# Reviewing a helical minibinder for oligoribonuclease

The chemical problem at this site is to cover a nonpolar patch while accommodating the charged and polar groups around it. The target is oligoribonuclease from Gammaproteobacteria, and the binder is a three-helix protein of 66 residues. All structures and binding changes here are computed predictions, not observations.

Target sequence: MNETNFIWCDLEMTGLDPDIHYPVEIATLITNSRFEIIAEGPDLIIHQPSNVLKKSSPVAKTMHETSGLWDKITSSSISIEEAEIKTLEFLRKHASPGISPMCGNTISQDRRFLIKYMPKLAEFFHYRHLDVTSLKIVYETLEKDKNITFSKKNTHRAMDDIKESVAELNFYLKHMIKQDEIL

Starting binder: MSEYEEYKEELEALADIIPDEYYEAMSEILDGLFEAYEDGDLDYEDFMEYLGEFIEIARAIRRYRQ

Predicted complex (target, then binder):
């Protein structure tokens, strides 16, 4: 089937090392094969105890304090396991296991955390990535002297950031494709 | 090396879809990844991951046109 739904994912973490750091927010959404959003999944703030949060990298702590996420993590009632279950319940309504690449920006980092902390969710994706950051590098290399760029708010909240990743991909695709070849 | 040939095939399918500058840039990425792997500057796992990412990018371009 040429029509495949695509799963977009974003994870907020206490830092960049899955051996030290923990997930604190996960969001997912579904696009169709033309990258139009057709379903928004749950945006789940994941409980972590204060001793885990104290080991956050300074950059992650600053991000989460600025975004308003920091104070919500300790008050959340959602465990990592519950977040995985709720996310998988959503994904199964919209996609077949093992078919969609994992979509997002710098998404291989998110996958390293999912493999450790949510392995059933990690296995739901195809092993490949649709990484918008890789396309960004190509686009910006060729368009750097022009005023046509994509501007992110970059709020560091999982659902908002995912929606911006989808908009970013659509921005690049719209500007790269020859208009007379769309017909 | 099946992923290398897969990217090459996906890229060739874009020749009439994207401007020549983008086609050439993506072709140079393919050549650079292969050279880095052959020279030992890029290990097999990273080489395969980057190839896979560019395969999916090429497919996204083709799907968006459709």
């Amino acid at each position: 089937m040429n029509e495949t739904n695509f799963i977009w994912c974003d994870l907020e973490m206490t830092g960049l090392d899955p051996d030290i750091h923990y997930p604190v927010e996960i969001a997912t959404l579904i696009t169709n094969s033309r990258f139009e959003i057709i379903a928004e999944g749950p945006d789940l703030i994941i409980h972590q105890p204060s001793n885990v949060l104290k080991k956050s990298s300074p950059v992650a702590k600053t991000m989460h304090e600025t975004s308003g996420l920091w104070d919500k993590i300790t008050s959340s009632s959602i465990s990592i396991e519950e977040a995985e279950i709720k996310t998988l319940e959503f994904l199964r309504k919209h996609a077949s296991p093992g078919i969609s690449p994992m979509c997002g920006n710098t998404i291989s980092q998110d996958r390293r955390f999912l493999i450790k902390y949510m392995p059933k969710l990690a296995e739901f994706f195809h092993y490949r990535h649709l990484d918008v950051t890789s396309l960004k590098i190509v686009y910006e290399t060729l368009e750097k002297d022009k005023n046509i760029t994509f501007s992110k708010k970059n709020t560091h909240r999982a659902m908002d950031d995912i929606k911006e990743s989808v908009a970013e991909l659509n921005f690049y695709l719209k500007h790269m494709i020859k208009q007379d070849e769309i017909l | 090396m099946s992923e290398y040939e897969e990217y090459k095939e996906e890229l060739e399918a874009l020749a009439d879809i994207i401007p020549d500058e983008y086609y050439e840039a993506m072709s140079e990425i393919l050549d650079g990844l292969f050279e880095a792997y052959e020279d030992g500057d890029l290990d097999y796992e990273d080489f395969m991951e980057y190839l896979g990412e560019f395969i999916e990018i090429a497919r996204a371009i083709r799907r968006y046109r459709q």

Each variant is built on the current lead, initially the starting design, and compared with it. Replacements always refer to the binder.

## 1. I57L

The I57L variant is predicted to bind the target worse. The binder's Ile57, in helix 3, rests against target Ser134 and Leu135, whereas leucine keeps only the Leu135 contact. The two side chains are equal in size, which suggests that the position of the branch matters. Isoleucine stays.

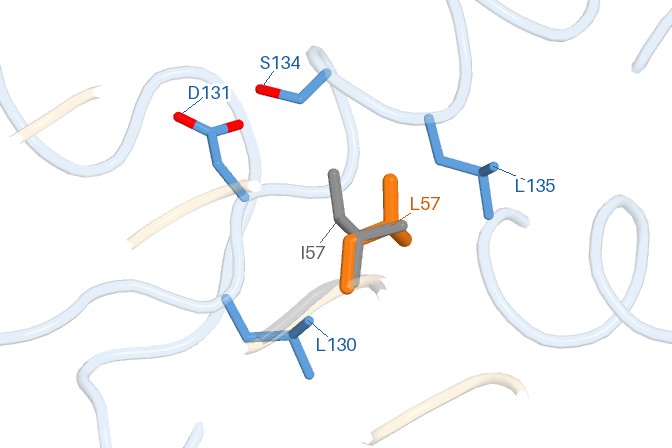
I57L beside target Leu130, Asp131, Ser134 and Leu135, with the old side chain gray, the new one orange and target residues blue. Throughout, dashed lines are the polar contacts of just the one model drawn; a bond that most other predictions lack is treated as absent in the text.

## 2. I57M

For I57M, the computed consequence for complex formation is a loss. Methionine also reaches target Leu135 but misses Ser134, and a new hydrogen bond from binder Glu49 to target Ser108 does not compensate. Both replacements lack isoleucine's branch next to the backbone, which probably fills this spot. The lead is unchanged.

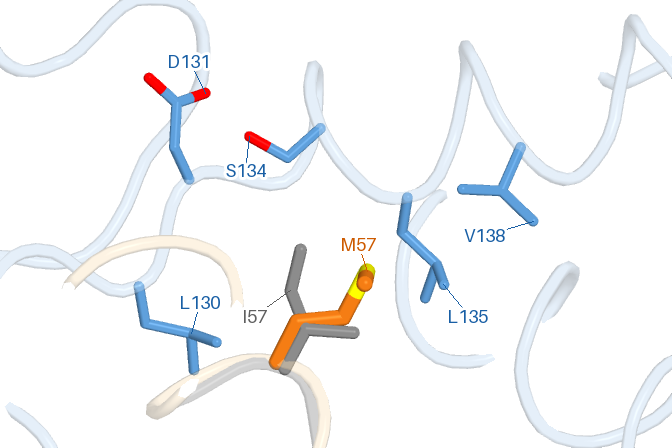
I57M with target Leu130, Asp131, Ser134, Leu135 and Val138.

## 3. M26F and R65K

Relative to the current lead, M26F with R65K seems to favor complex formation in the model. In binder helix 2, Met26 has no stable contact, while phenylalanine lies against target Val138 and Met176. At the end of helix 3, Lys65 gives up arginine's salt bridge to target Glu181 and only grazes that region. Burial of the aromatic ring is a plausible source of the gain, though neither replacement is tested alone. Both are carried forward.

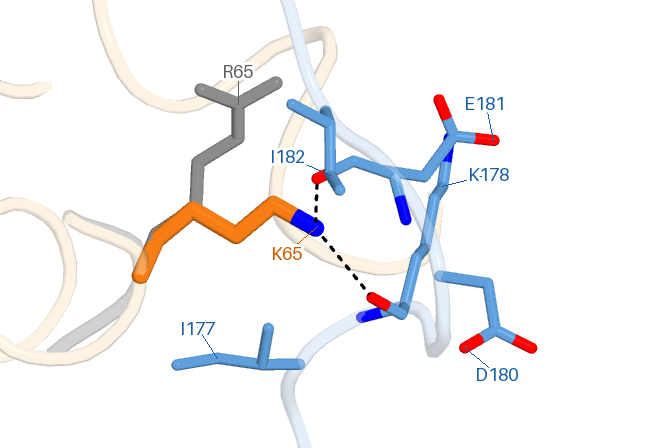
R65K near target Ile177, Lys178, Asp180, Glu181 and Ile182.

## 4. E49V and I61M

The variant combining E49V and I61M, both in helix 3, is expected to bind about as well. Glu49 skims target Ser108 and His129, and valine skims only His129. Met61 keeps isoleucine's contacts with target Leu173 and Ile177 but loses Met176, while binder Lys65 settles against Ile177. The effects may be small or may cancel, and neither replacement is kept.

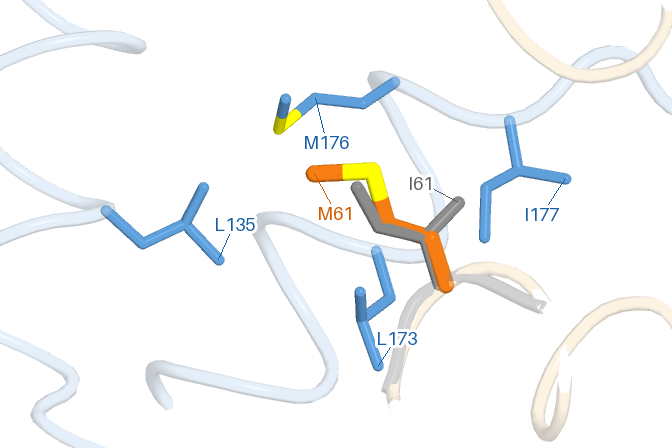
I61M among target Leu135, Leu173, Met176 and Ile177.

## 5. Q66S

Q66S makes no appreciable difference to predicted complex formation. The binder's terminal glutamine brushes target Met1 and Arg34, while serine hydrogen-bonds to Arg34 through its backbone. Such a bond needs no particular side chain and may be worth little at a mobile chain end. Gln66 stays.

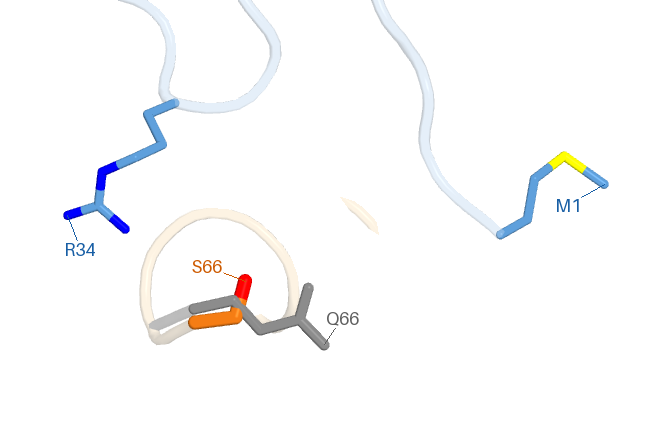
Q66S beside target Met1 and Arg34.

## 6. I17S and R62A

Together, I17S and R62A appear to strongly disfavor the modelled complex. In the lead, Ile17 of helix 1 rests on target Ile177 and forms a backbone-to-backbone hydrogen bond with Lys178, while Arg62 of helix 3 touches target Met1. The variant cannot be placed reliably on the target. Losing isoleucine's nonpolar surface is a plausible cause, but both side chains shrink at once. The pair is discarded.

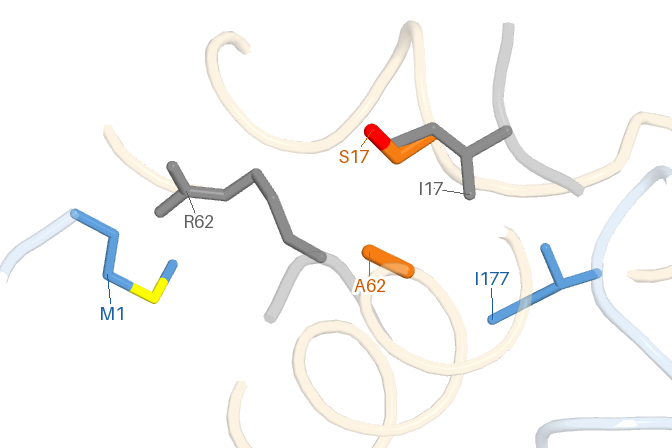
I17S and R62A with target Met1 and Ile177, the variant overlaid on the earlier design's pose.

## 7. I17W and A25Y

The variant with I17W and A25Y is predicted to bind far worse. Trp17 retains the backbone bond to target Lys178 but no longer fits against Ile177. In helix 2, Tyr25 extends alanine's contact with target Leu142 to Val138. Binder Glu21 gains a salt bridge to target Lys144, while binder Tyr22 loses its hydrogen bond to target Glu143. One or both large rings may push the helices out of position, and the lead stands.

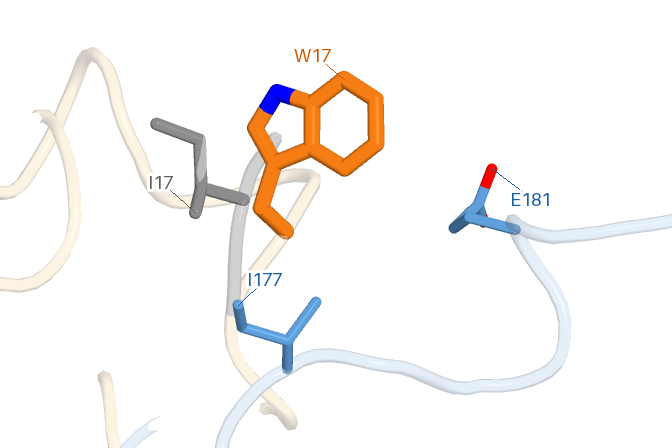
I17W near target Ile177 and Glu181.

## 8. E49M

The computed effect of E49M on complex formation is a gain. Where glutamate only skims target Ser108 and His129, methionine lies against His129. A long, flexible, uncharged side chain can probably cover the ring without the cost of burying a charge, and the shorter valine of variant 4 scarcely reaches it. This variant becomes the current lead.

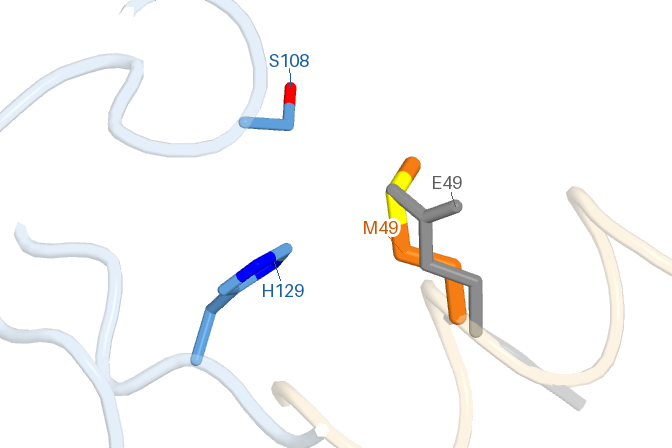
E49M beside target Ser108 and His129.

## 9. E3A

Against the current lead, E3A seems to disfavor the predicted complex. Glu3, early in helix 1, hydrogen-bonds to target Tyr127 and pairs with Arg128, and alanine does neither. The binder also shifts: Glu6 loses its salt bridge to Arg128 and Ile17 leaves target Ile177, although helix 2 finds new contacts with target Ile137, Thr141 and Met176. Glu3 apparently helps fix the binder's orientation, and it is retained.

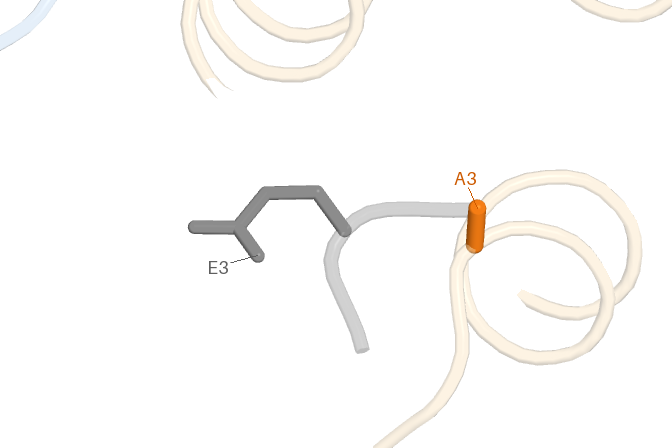
E3A, with the old binder overlaid on the new pose and no target residue close enough to draw.

## 10. E6D

The E6D variant is expected to bind about as well. Aspartate, though shorter, preserves the salt bridge from helix 1 to target Arg128, and binder Arg62 picks up a contact with target Met1. The flexible arginine can probably adjust to either acid. Glu6 stays.

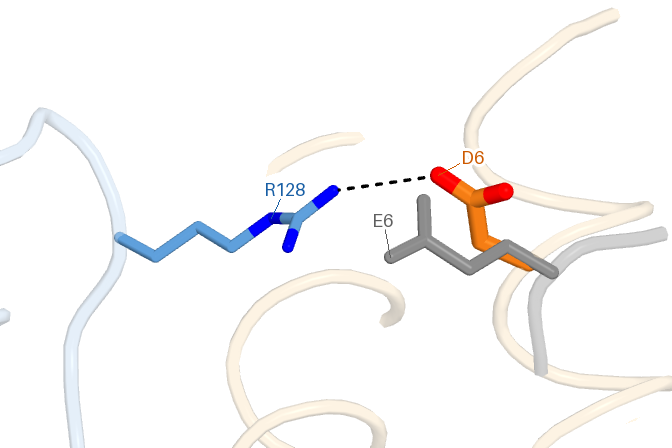
E6D with target Arg128.

## 11. E53R and K65A

For E53R with K65A, the modelled consequence is a large loss. Glu53, in helix 3, hydrogen-bonds to target Ser134 and sits against Asp131 despite their shared negative charge. Lys65 only grazes target Ile177 and Lys178. Arginine might seem a natural partner for Asp131, yet the variant has no dependable binding pose, so its contacts cannot show which replacement is responsible. Neither is kept.

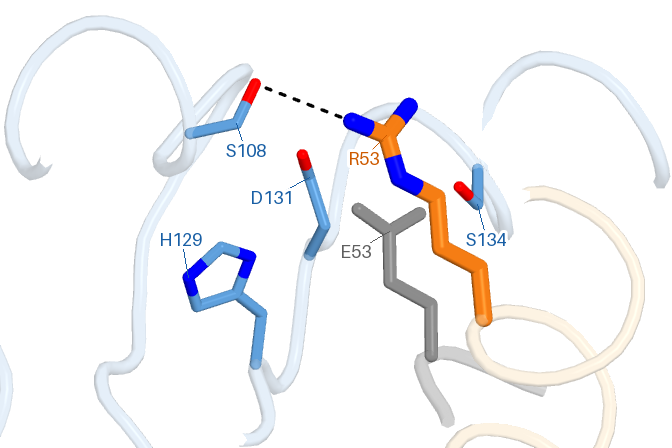
E53R with target Ser108, His129, Asp131 and Ser134.

## 12. K65L

K65L seems to leave predicted complex formation unaffected. Leucine turns lysine's glancing contacts into closer ones with target Ile177, Glu181 and Ile182, and binder Pro19 meets target Met176. These additions bring no evident benefit, perhaps because the target's tail is mobile. Lys65 remains.

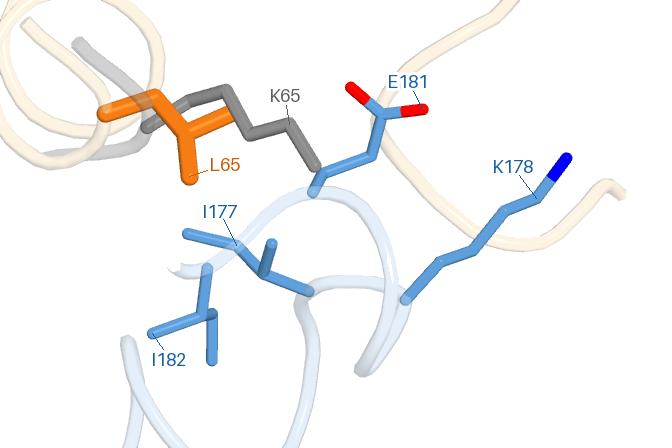
K65L beside target Ile177, Lys178, Glu181 and Ile182.

## 13. A25L and G32D

The variant with A25L and G32D, both in helix 2, is predicted to bind far worse. In the lead, Ala25 lightly touches target Val138 and Leu142, and Gly32 has no stable partner. Both new side chains instead graze target Thr62, suggesting that the binder has moved. Binder Phe54 also leaves target Ser134, and binder Ile61 leaves target Met176. Aspartate may disturb a tight spot that glycine allows, but this pair cannot establish that. The lead stands.

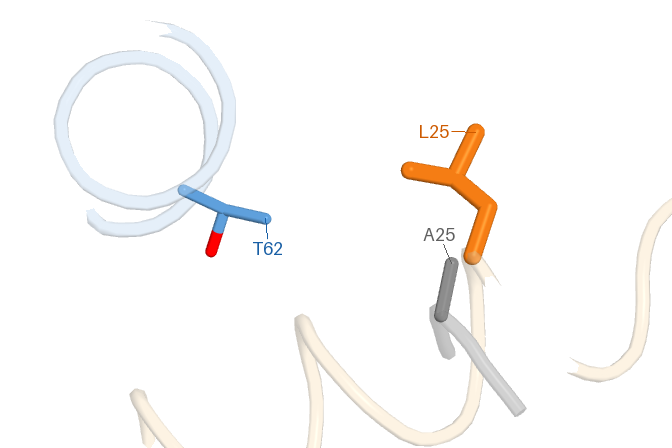
A25L near target Thr62, with the old binder overlaid on the new pose.

## 14. I17R and R63E

The computed consequence of I17R with R63E is a large loss, and no reliable pose emerges. The first replacement puts a charge where isoleucine meets target Ile177. The second reverses the charge of a helix 3 residue that lies on target Phe6. Every variant altering position 17 fares badly, which suggests that isoleucine matters, although each carries a second replacement. Both original residues stay.

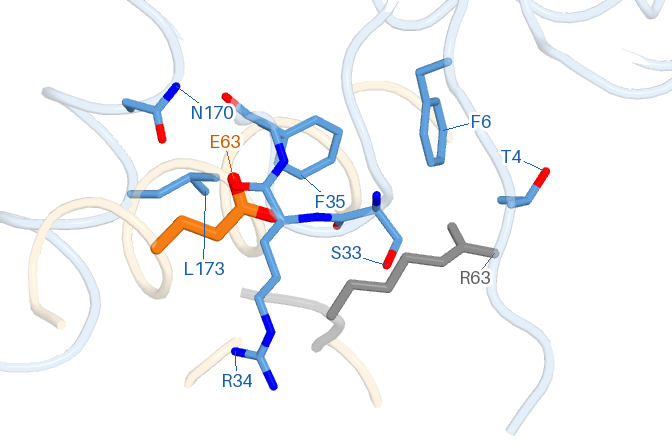
R63E, overlaid on the earlier design's pose, with target Thr4, Phe6, Ser33, Arg34, Phe35, Asn170 and Leu173.

## 15. A15K, M48E and F54Y

Relative to the current lead, A15K, M48E and F54Y together seem to favor the modelled complex. In helix 3, Tyr54 keeps phenylalanine's contact with target Ser134 and adds a hydrogen bond to that residue's backbone. Lys15, in helix 1, just reaches target Lys178, where alanine had no lasting contact. Position 48, in helix 3, has no steady partner before or after. The tyrosine hydroxyl is the most visible addition, but the credit belongs to the set, and all three are carried forward.

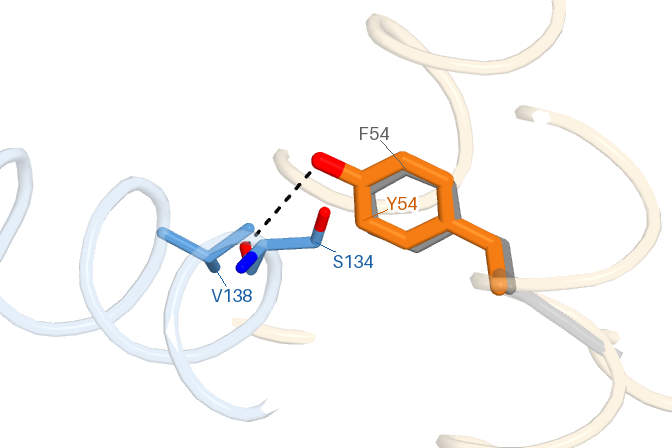
F54Y beside target Ser134 and Val138.

## 16. A25L

The A25L variant is expected to bind about as well. Leucine fills out alanine's light contact, lying against target Val138, Thr141 and Leu142, and binder Ala60 meets target Leu130. Binder Tyr54, however, loses its hydrogen bond, so the changes may offset each other. Leucine's tolerance here points toward G32D, or the combination, as the trouble in variant 13, though the lead has since changed. Ala25 stays.

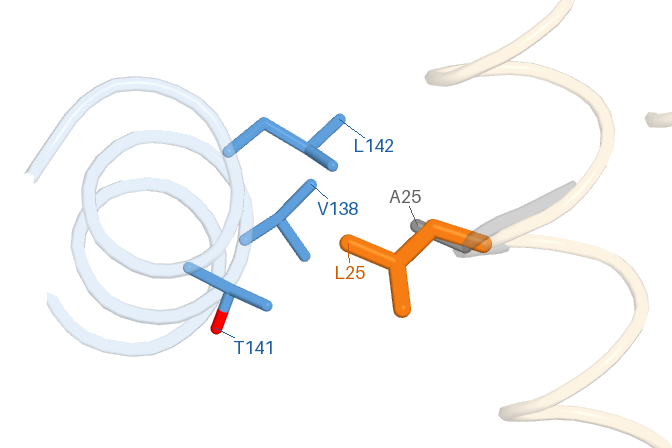
A25L with target Val138, Thr141 and Leu142.

## 17. A25L, E53R and R63L

Combining A25L, E53R and R63L makes little difference to predicted complex formation. Leu25 again covers target Val138, Thr141 and Leu142. Arg53 forms a salt bridge with target Asp131 but gives up glutamate's contacts with His129 and Ser134. Leu63 keeps target Phe6 and trades Met1 and Phe35 for Ser33.

Elsewhere, binder Ala60, Tyr64 and Lys65 gain contacts, while binder Met49 and Tyr54 lose their hold on target His129 and Ser134. Gains and losses appear to balance, and the lead is unchanged. Arg53 can evidently be accommodated in this setting, so charge reversal alone is an incomplete explanation for variant 11.

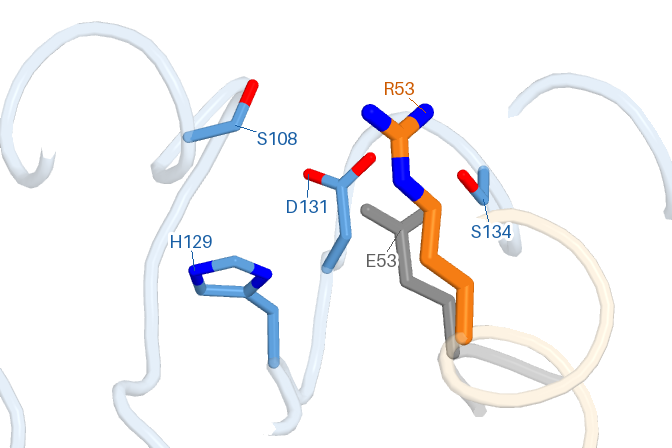
E53R among target Ser108, His129, Asp131 and Ser134.

## The resulting design

The best design is variant 15, which carries A15K, M26F, M48E, E49M, F54Y and R65K. It is predicted to bind far better than the starting design, and its interface is modelled with confidence.

Final binder: MSEYEEYKEELEALKDIIPDEYYEAFSEILDGLFEAYEDGDLDYEDFEMYLGEYIEIARAIRRYKQ

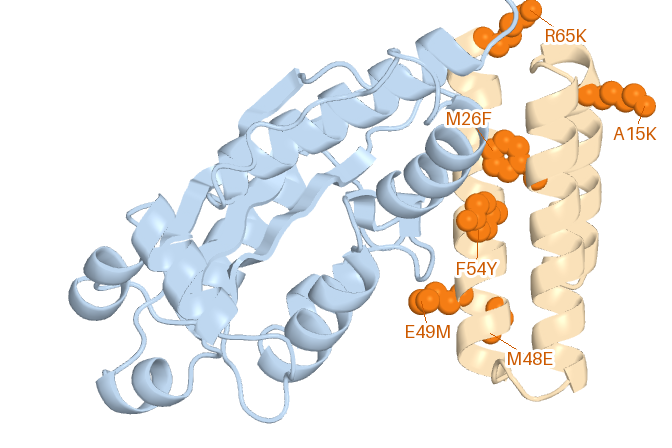
The whole final complex, with the target pale blue, the binder pale orange and side chains that differ from the start as orange spheres.

## What this target wants from a binder

The predictions favor a closely fitted nonpolar core. Binder Ile57 suits target Ser134 and Leu135 better than leucine or methionine does. Binder Tyr22 and Phe26 cover the surface around target Val138 and Met176, with Tyr22 also bonding to Glu143. Binder Ile17, Ile61 and Tyr64 gather around target Ile177, the latter two also reaching Leu173.

At the edges, the predictions favor acidic binder residues at positions 3, 6 and 56 facing target Arg128, with either acid serving at 6. A long nonpolar side chain at 49 suits target His129. Tyrosine at 54 offers a hydrogen bond to the backbone of target Ser134, though it and Phe26 are supported only in combination with other replacements.

The predictions argue against removing Glu3 or reshaping Ile57. On the weaker evidence of paired replacements, they also discourage a small polar, charged or bulky residue at 17, tyrosine at 25 and aspartate at 32. Extra contacts at positions 25, 65 and 66 bring no clear predicted gain, so any new contact should be weighed against those it displaces.